How do you bind a surface where lysines sit right beside carboxylates, with histidine, tyrosine and small loop residues in between? That is the problem posed by this site on a transmembrane secretion effector from Bacillaceae: a side chain that suits one neighbor may repel the next.

Target sequence: MTQALDVFIEYKIHEKYVKPYEESMKKIKERVQEVGASDFEWYEAADQPNLYVEMFKVKDYAAYEKIKSLRQDESESLTKDFAAYVAGGSSKVHCWAFKRKMI

Starting antibody Fv: VH: EVQLVESGGGLVQPGRSLRLSCAASGFTFSKNEMNWVRQAPGKGLEWVSGILPTGSPISYADSVQGRFTISRDNGKNSLYLQMNSLRAEDTALYFCAKESNDEDSPGSFDVWGQGTMVTVSS VL: QSELTQPRSVSGSPGQSVTISCTGSSSNIGLGYSVHWYQQHPGKAPKLLISGNTNRPSGVPDRFSGSKSGNTASLTISGLQAEDEADYYCQSYDYDLTIDVFGTGTDVTVL

Predicted structure:
Amino acid sequence: MTQALDVFIEYKIHEKYVKPYEESMKKIKERVQEVGASDFEWYEAADQPNLYVEMFKVKDYAAYEKIKSLRQDESESLTKDFAAYVAGGSSKVHCWAFKRKMI
Amino acid sequence: EVQLVESGGGLVQPGRSLRLSCAASGFTFSKNEMNWVRQAPGKGLEWVSGILPTGSPISYADSVQGRFTISRDNGKNSLYLQMNSLRAEDTALYFCAKESNDEDSPGSFDVWGQGTMVTVSS
Amino acid sequence: QSELTQPRSVSGSPGQSVTISCTGSSSNIGLGYSVHWYQQHPGKAPKLLISGNTNRPSGVPDRFSGSKSGNTASLTISGLQAEDEADYYCQSYDYDLTIDVFGTGTDVTVL
Repeated sequence: MTQALDVFIEYKIHEKYVKPYEESMKKIKERVQEVGASDFEWYEAADQPNLYVEMFKVKDYAAYEKIKSLRQDESESLTKDFAAYVAGGSSKVHCWAFKRKMI
Repeated sequence: EVQLVESGGGLVQPGRSLRLSCAASGFTFSKNEMNWVRQAPGKGLEWVSGILPTGSPISYADSVQGRFTISRDNGKNSLYLQMNSLRAEDTALYFCAKESNDEDSPGSFDVWGQGTMVTVSS
Repeated sequence: QSELTQPRSVSGSPGQSVTISCTGSSSNIGLGYSVHWYQQHPGKAPKLLISGNTNRPSGVPDRFSGSKSGNTASLTISGLQAEDEADYYCQSYDYDLTIDVFGTGTDVTVL
């Protein structure tokens, strides 16, 4: 079953590195798009300090797994410093893939 | 035990250069940002510079911008400060400090070395 | 260069409480950045005393406590003891300058 997936990536940024993290987002977007992400959206939580969410679509689970590995295991391939910006490091980058339901 | 040991201080003339080293042990050096903090005789603490685990410099105090370069070698568990064009006002005890990466202690300096003295005098 | 403002000195008798203020600006403490506190005895390296506004590292006596409100953080030493005679520094981060900033330092005297 090759259903497009909605990917949700959630993490907290160390308060000192919010500025350089936000400056790196153009590169982060480019990297995930190279692996198969489309419709990239970027959010800051309104009610939790320094919590960020990325949302995008991928065509299948294999593309999601590559992006998950990039974000959690190979973060230097994403950008040099991303894991250093994340509070608690890359093990605190939470990744989810969802199947869109119809109402 | 976590330990930081600075070296490389000394007496130098204005305009000369000096390189400080900090040897780290007892923790995973490559996972922590590191900092240099200085204290002029009889004065307070002044943050000098910091560096990410990856070796990217974070920033420099305005008073040293363009003259000092922070670097690290994760393979040798060592932090460095290259100090060029030294001035009398750079005279201080230079501390190496480990920054905590715990979510509960963002940005605190939880381990300090004993410092290495730099004296810039004609 | 921006500094956090502390009183130059405070004093108290053994067993009393003293409070050290640390006042910043809207680009550091007032923007919500954490405040950390350090104790420095003469001729010694600074020692982390309070982190993340209120947290006591292992080995720090519970007579030390921290708080933060608005642009100001406070360190309180309850039950002052002779060994508490030292310099105390606060520290935070400045968003606009992209640097760590220390307070001006407070000399605590035990009478």

All structures and binding outcomes here are predictions from modeled interfaces, not measurements. Antibody residues are marked VH or VL, and unmarked residues belong to the target. Numbering is sequential along each chain. Each step modifies the parent sequence, meaning the best design so far.

## Step 1: VH 52 and 57

VH L52I+P57L is predicted to bind better and becomes the parent sequence. In CDR-H2, VH I52 keeps the leucine's contact with Y17 but leaves D81 and A84, while VH L57 reaches Y17 and P20, where proline had no steady partner. VH E99 gains a hydrogen bond to H14, and VH I58 loses Y17. The new nonpolar packing may help, but neither substitution is tested alone.

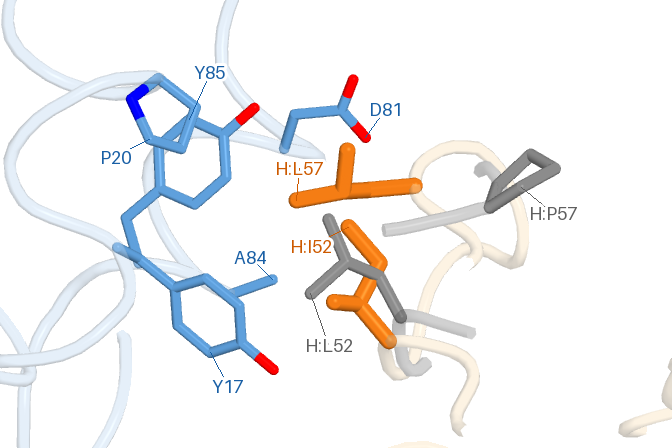
VH L52I+P57L near Y17, P20 and A84, with old side chains gray, new ones orange and target residues blue. These views use one predicted model apiece and draw its polar contacts as dashes; the text counts only contacts that most of the models share.

## Step 2: VH 54 and 107

VH T54G+G107D is expected to reduce affinity and is dropped. VH T54 rests against K80 and hydrogen-bonds to D81, whereas glycine only grazes K80. In CDR-H3, VH D107 contacts K16 but brings its negative charge near E15, and VH E99 loses its bond to H14. Either substitution could be responsible.

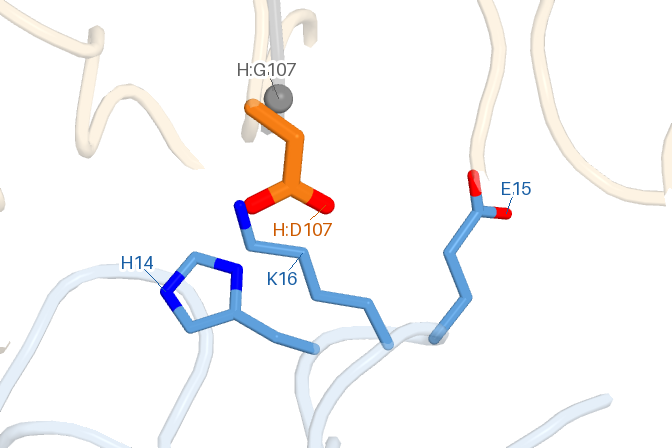
VH G107D beside H14, E15 and K16.

## Step 3: VH 99 and VL 98

For VH E99M + VL T98D, the predicted effect is positive, and both carry forward. VH M99 gives up glutamate's salt bridge to K16 and hydrogen bond to H14, and lies against the lysine instead. In CDR-L3, VL D98 turns an idle position into a salt bridge with K19. Lysine offers a hydrocarbon stem as well as a charged tip, so either contact could contribute.

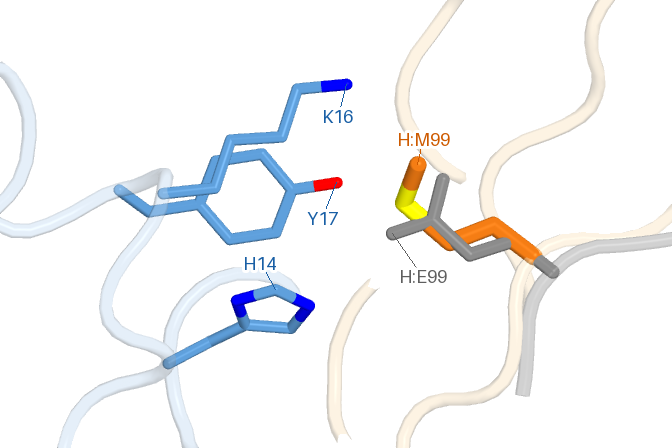
VH E99M with H14, K16 and Y17.

## Step 4: VH 107

VH G107D alone is predicted to strengthen binding and joins the parent sequence. Glycine offers H14 only a backbone hydrogen bond, while aspartate bonds to it and packs against H14 and E15. VH M99 also spreads onto H14 and Y17, and VH N101 trades its bond to the V86 backbone for one to H14.

This closer fit apparently outweighs repulsion from E15. The setback in step 2 may therefore reflect VH T54G, or the acidic VH E99 still present in that design.

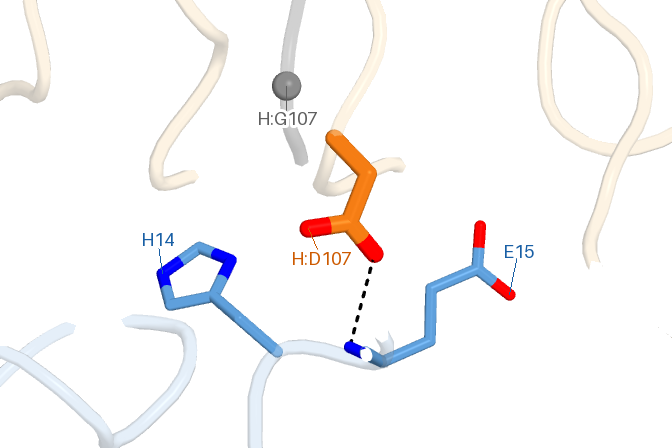
VH G107D next to H14 and E15.

## Step 5: VH 103

VH E103I leaves predicted binding about the same and is not kept. Isoleucine loses the salt bridge to K92 but still lies against that lysine and adds contact with A87. Nonpolar packing seems to compensate for the charge pair.

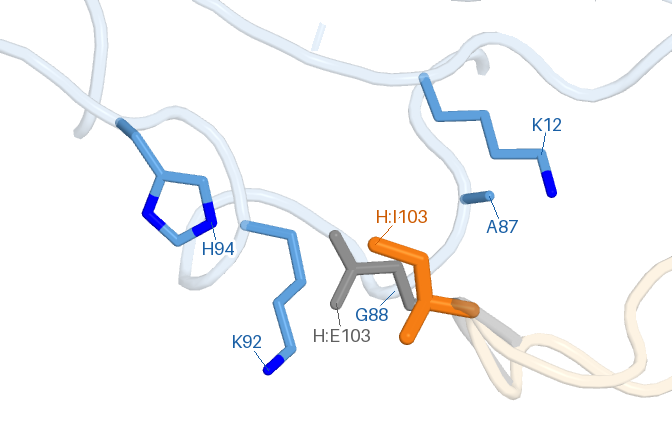
VH E103I near A87, G88 and K92.

## Step 6: VH 33 and 107

VH E33F+D107Y is expected to be a much weaker binder and is discarded. In CDR-H1, VH E33 pairs with K16 and hydrogen-bonds to Y17, while phenylalanine merely packs against Y17 and A84. VH Y107 touches H14 without aspartate's hydrogen bond, and VH M99 loses K16 and Y17. Together, the rings probably disrupt a polar network that extra bulk cannot replace.

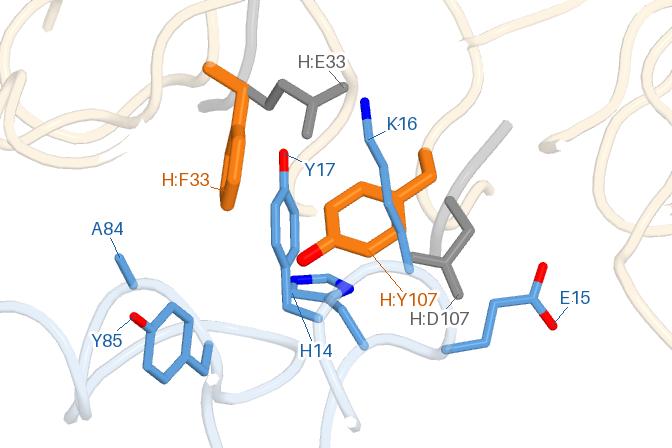
VH E33F+D107Y around H14, K16, Y17 and A84.

## Step 7: VH 56

The predicted effect of VH S56N is neutral, so serine stays. Both side chains hydrogen-bond to D81, and asparagine's added packing there brings no evident benefit.

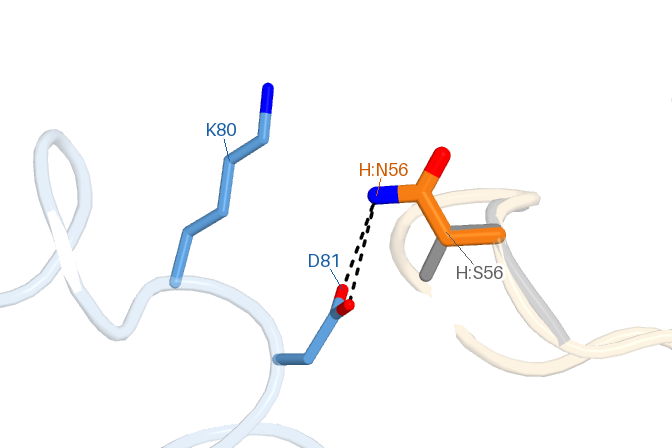
VH S56N beside K80 and D81.

## Step 8: VH 52 and 99

VH I52L+M99F is predicted to bind worse and is set aside. VH L52 keeps Y17 and adds A84. VH F99 retains methionine's contacts with H14 and K16 but misses Y17. A flexible chain may fit among these residues better than a rigid ring, though the leucine could share the blame.

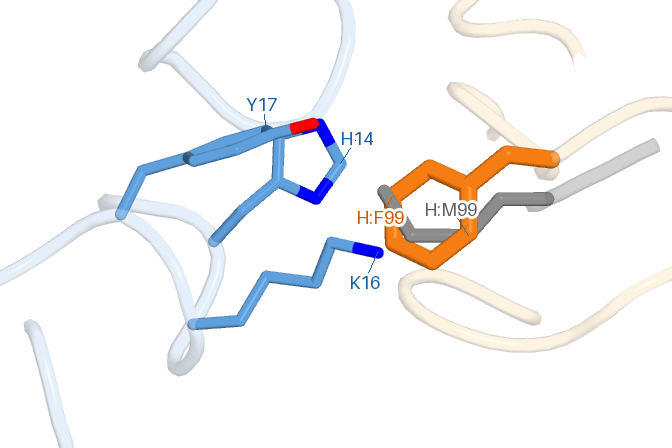
VH M99F among H14, K16 and Y17.

## Step 9: VL 33

With VL Y33T, expected affinity is essentially unchanged, and the parent sequence stands. The CDR-L1 tyrosine leans on E15, which threonine hardly reaches. Elsewhere, VH I52 picks up A84 and Y85 while VL Y95 loses its packing against K19, shifts that may cancel out.

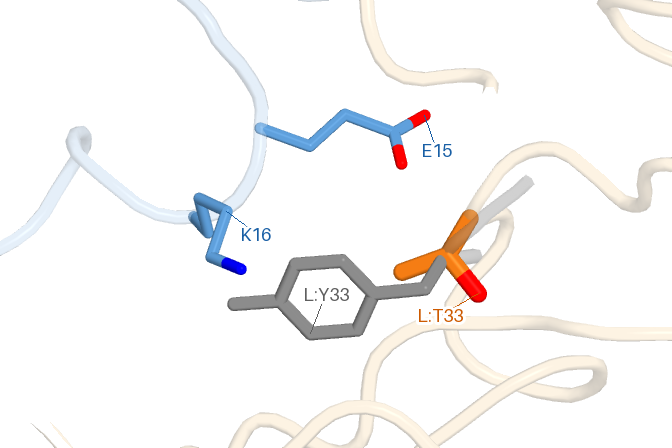
VL Y33T near E15 and K16.

## Step 10: VH 107 and VL 33

VH D107H + VL Y33N is predicted to weaken binding greatly and is rejected. VH H107 touches H14 and K16 but lacks the hydrogen bond to H14, and VH N101 loosens its hold on G88. VL N33 only brushes E15. Since step 9 tolerates a similar retreat from E15, losing the aspartate is the likelier cause.

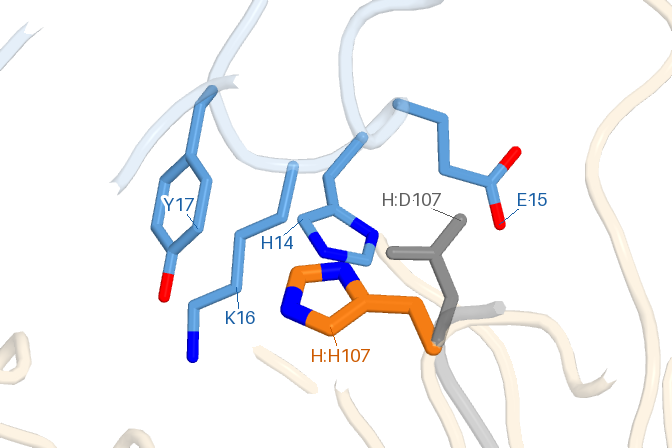
VH D107H with H14, E15, K16 and Y17.

## Step 11: VH 52 and VL 36

The predicted effect of VH I52N + VL H36N is negative, so neither is kept. VH N52 still meets Y17, and VL N36 loses histidine's marginal contact with E15. These contacts explain little, though a polar amide may be a poorer partner than isoleucine for the tyrosine ring.

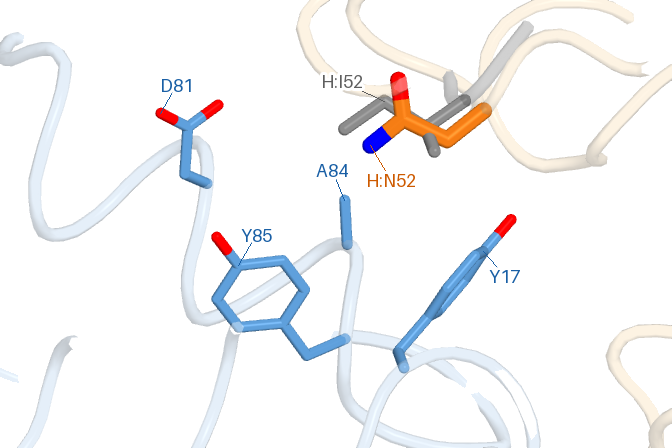
VH I52N near Y17, D81, A84 and Y85.

## Step 12: VL 33

VL Y33K is predicted to bind about as well as the parent sequence, which stays. Lysine could in principle pair with E15, but it scarcely touches the residue that tyrosine packs against. An opposite charge nearby does not guarantee a salt bridge.

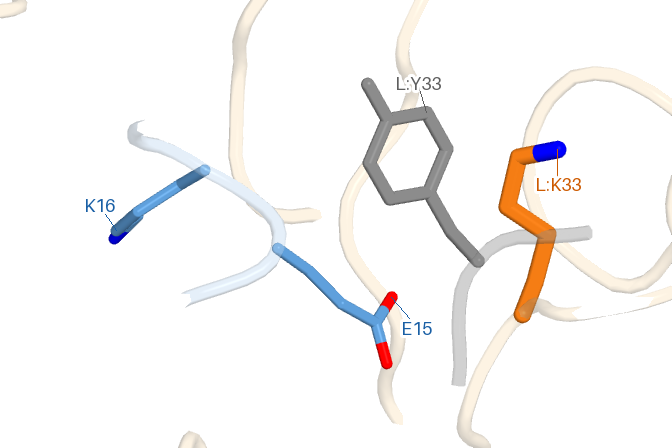
VL Y33K beside E15 and K16.

## Step 13: VL 33

VL Y33H makes no appreciable difference to predicted affinity and is not adopted. Histidine preserves the ring contact with E15, yet fares like threonine and lysine, suggesting that this contact matters little.

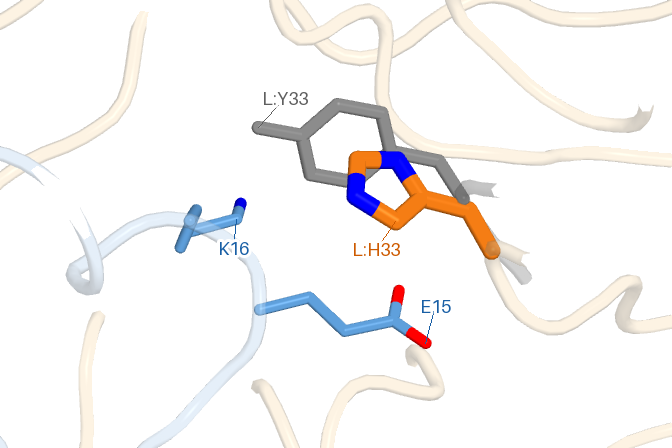
VL Y33H alongside E15 and K16.

## Step 14: VH 52 and 99

VH I52L+M99E, which restores both starting residues, is expected to reduce affinity sharply and is dropped. VH L52 again adds A84. VH E99 regains its salt bridge to K16 but lacks methionine's packing against H14 and Y17. This design differs from the milder step 8 only at VH 99, so glutamate appears the poorer choice, perhaps because its charge is costly to bury among other acidic residues.

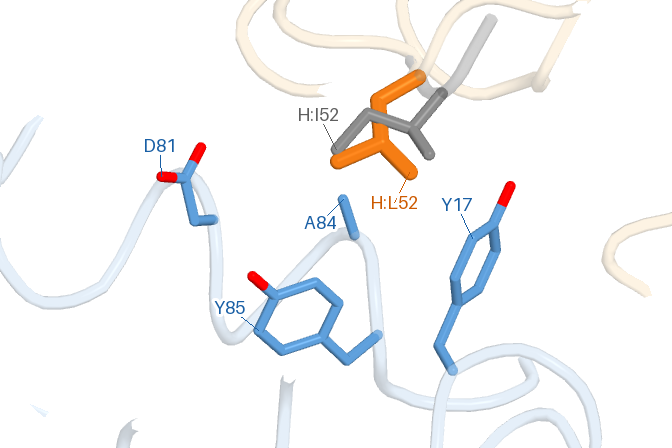
VH I52L with Y17, D81, A84 and Y85.

## Step 15: VH 57 and VL 95

VH L57F + VL Y95F is expected to be a weaker binder and goes no further. VH F57 keeps P20 and adds Y85, while VL F95 retains both the packing and the backbone hydrogen bond to K19. The contacts do not explain the decline.

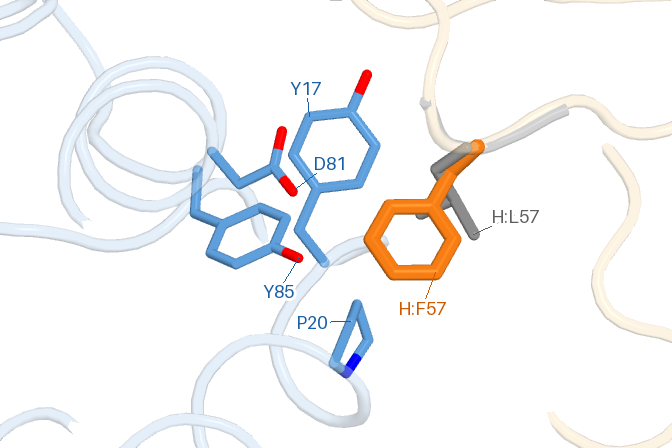
VH L57F near Y17, P20 and Y85.

## Step 16: VH 33 and 103

Shortening two acids with VH E33D+E103D is predicted to weaken binding, so both glutamates remain. VH D103 still pairs with K92, whereas VH D33 keeps the hydrogen bond to Y17 but loses the salt bridge to K16. The pairing of VL D98 with K19 also disappears. Insufficient reach at VH 33 is a plausible cause, though it is not isolated.

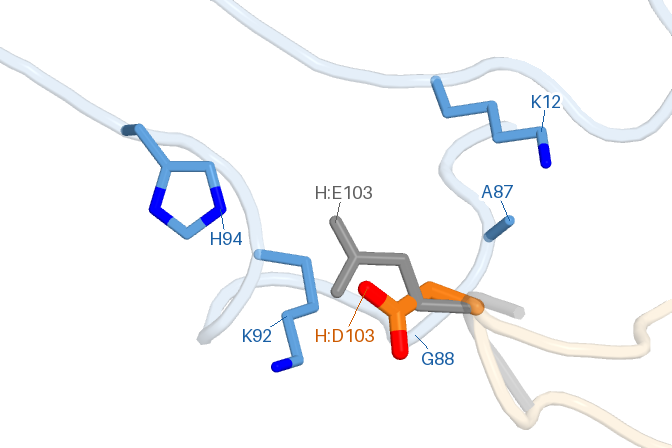
VH E103D near A87, G88 and K92.

## Step 17: VH 101 and VL 95

VH N101W + VL Y95H is predicted to bind far worse and is not retained. Tryptophan lies against G88 and G89 and keeps the main-chain bond to G88, but loses asparagine's other hydrogen bonds, to H14 and the G88 backbone. VL H95 lets go of K19 entirely. Either loss could account for the result.

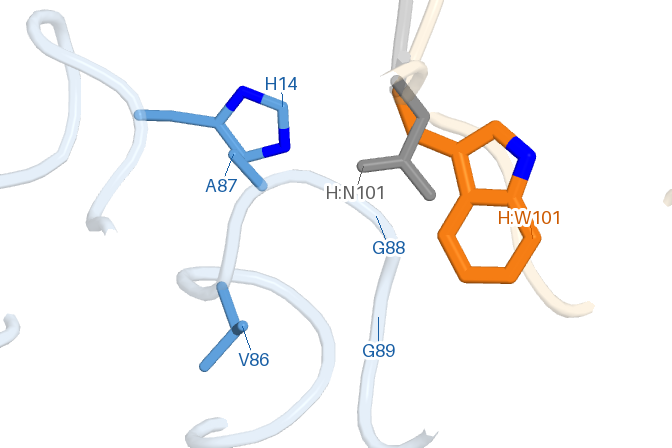
VH N101W beside H14, G88 and G89.

## The resulting design

The best design is the one from step 4, carrying VH L52I+P57L+E99M+G107D and VL T98D. It is predicted to bind far better than the starting Fv, and its interface is modeled with confidence.

Final sequence: VH: EVQLVESGGGLVQPGRSLRLSCAASGFTFSKNEMNWVRQAPGKGLEWVSGIIPTGSLISYADSVQGRFTISRDNGKNSLYLQMNSLRAEDTALYFCAKMSNDEDSPDSFDVWGQGTMVTVSS VL: QSELTQPRSVSGSPGQSVTISCTGSSSNIGLGYSVHWYQQHPGKAPKLLISGNTNRPSGVPDRFSGSKSGNTASLTISGLQAEDEADYYCQSYDYDLDIDVFGTGTDVTVL

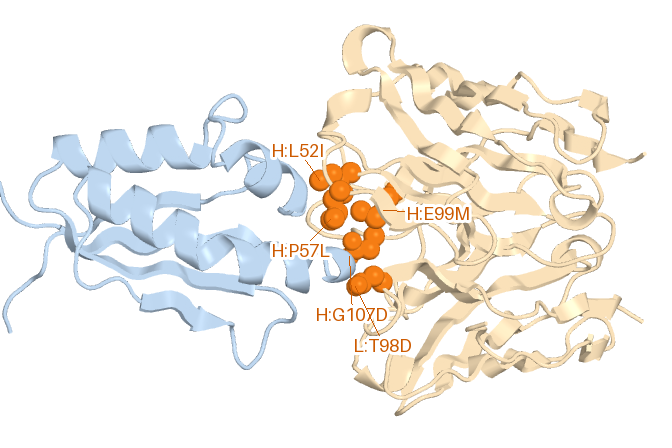
The final complex, with the target pale blue, the antibody pale orange and side chains that differ from the start as orange spheres.

## What the predictions favor

The predictions favor a close fit around H14, K16 and Y17: flexible, nonpolar methionine at VH 99, isoleucine at VH 52 and hydrogen-bonding aspartate at VH 107. Only the aspartate's benefit is shown by a single substitution. Asparagine at VH 101 links H14 to the G88 backbone.

Around this center, the favored design meets lysines with acids, placing VH E33 and VL D100 at K16, and VL D98 at K19 alongside VL Y95. Small polar groups at VH 54 and VH 56 bond to D81, and VH L57 covers P20.

VL 33, VH 56 and VH 103 tolerate the single substitutions tried, without predicted gain. The paired substitutions argue, less directly, against rings at VH 33, 99, 101 and 107, glutamate at VH 99, a polar residue at VH 52 and a shorter acid at VH 33.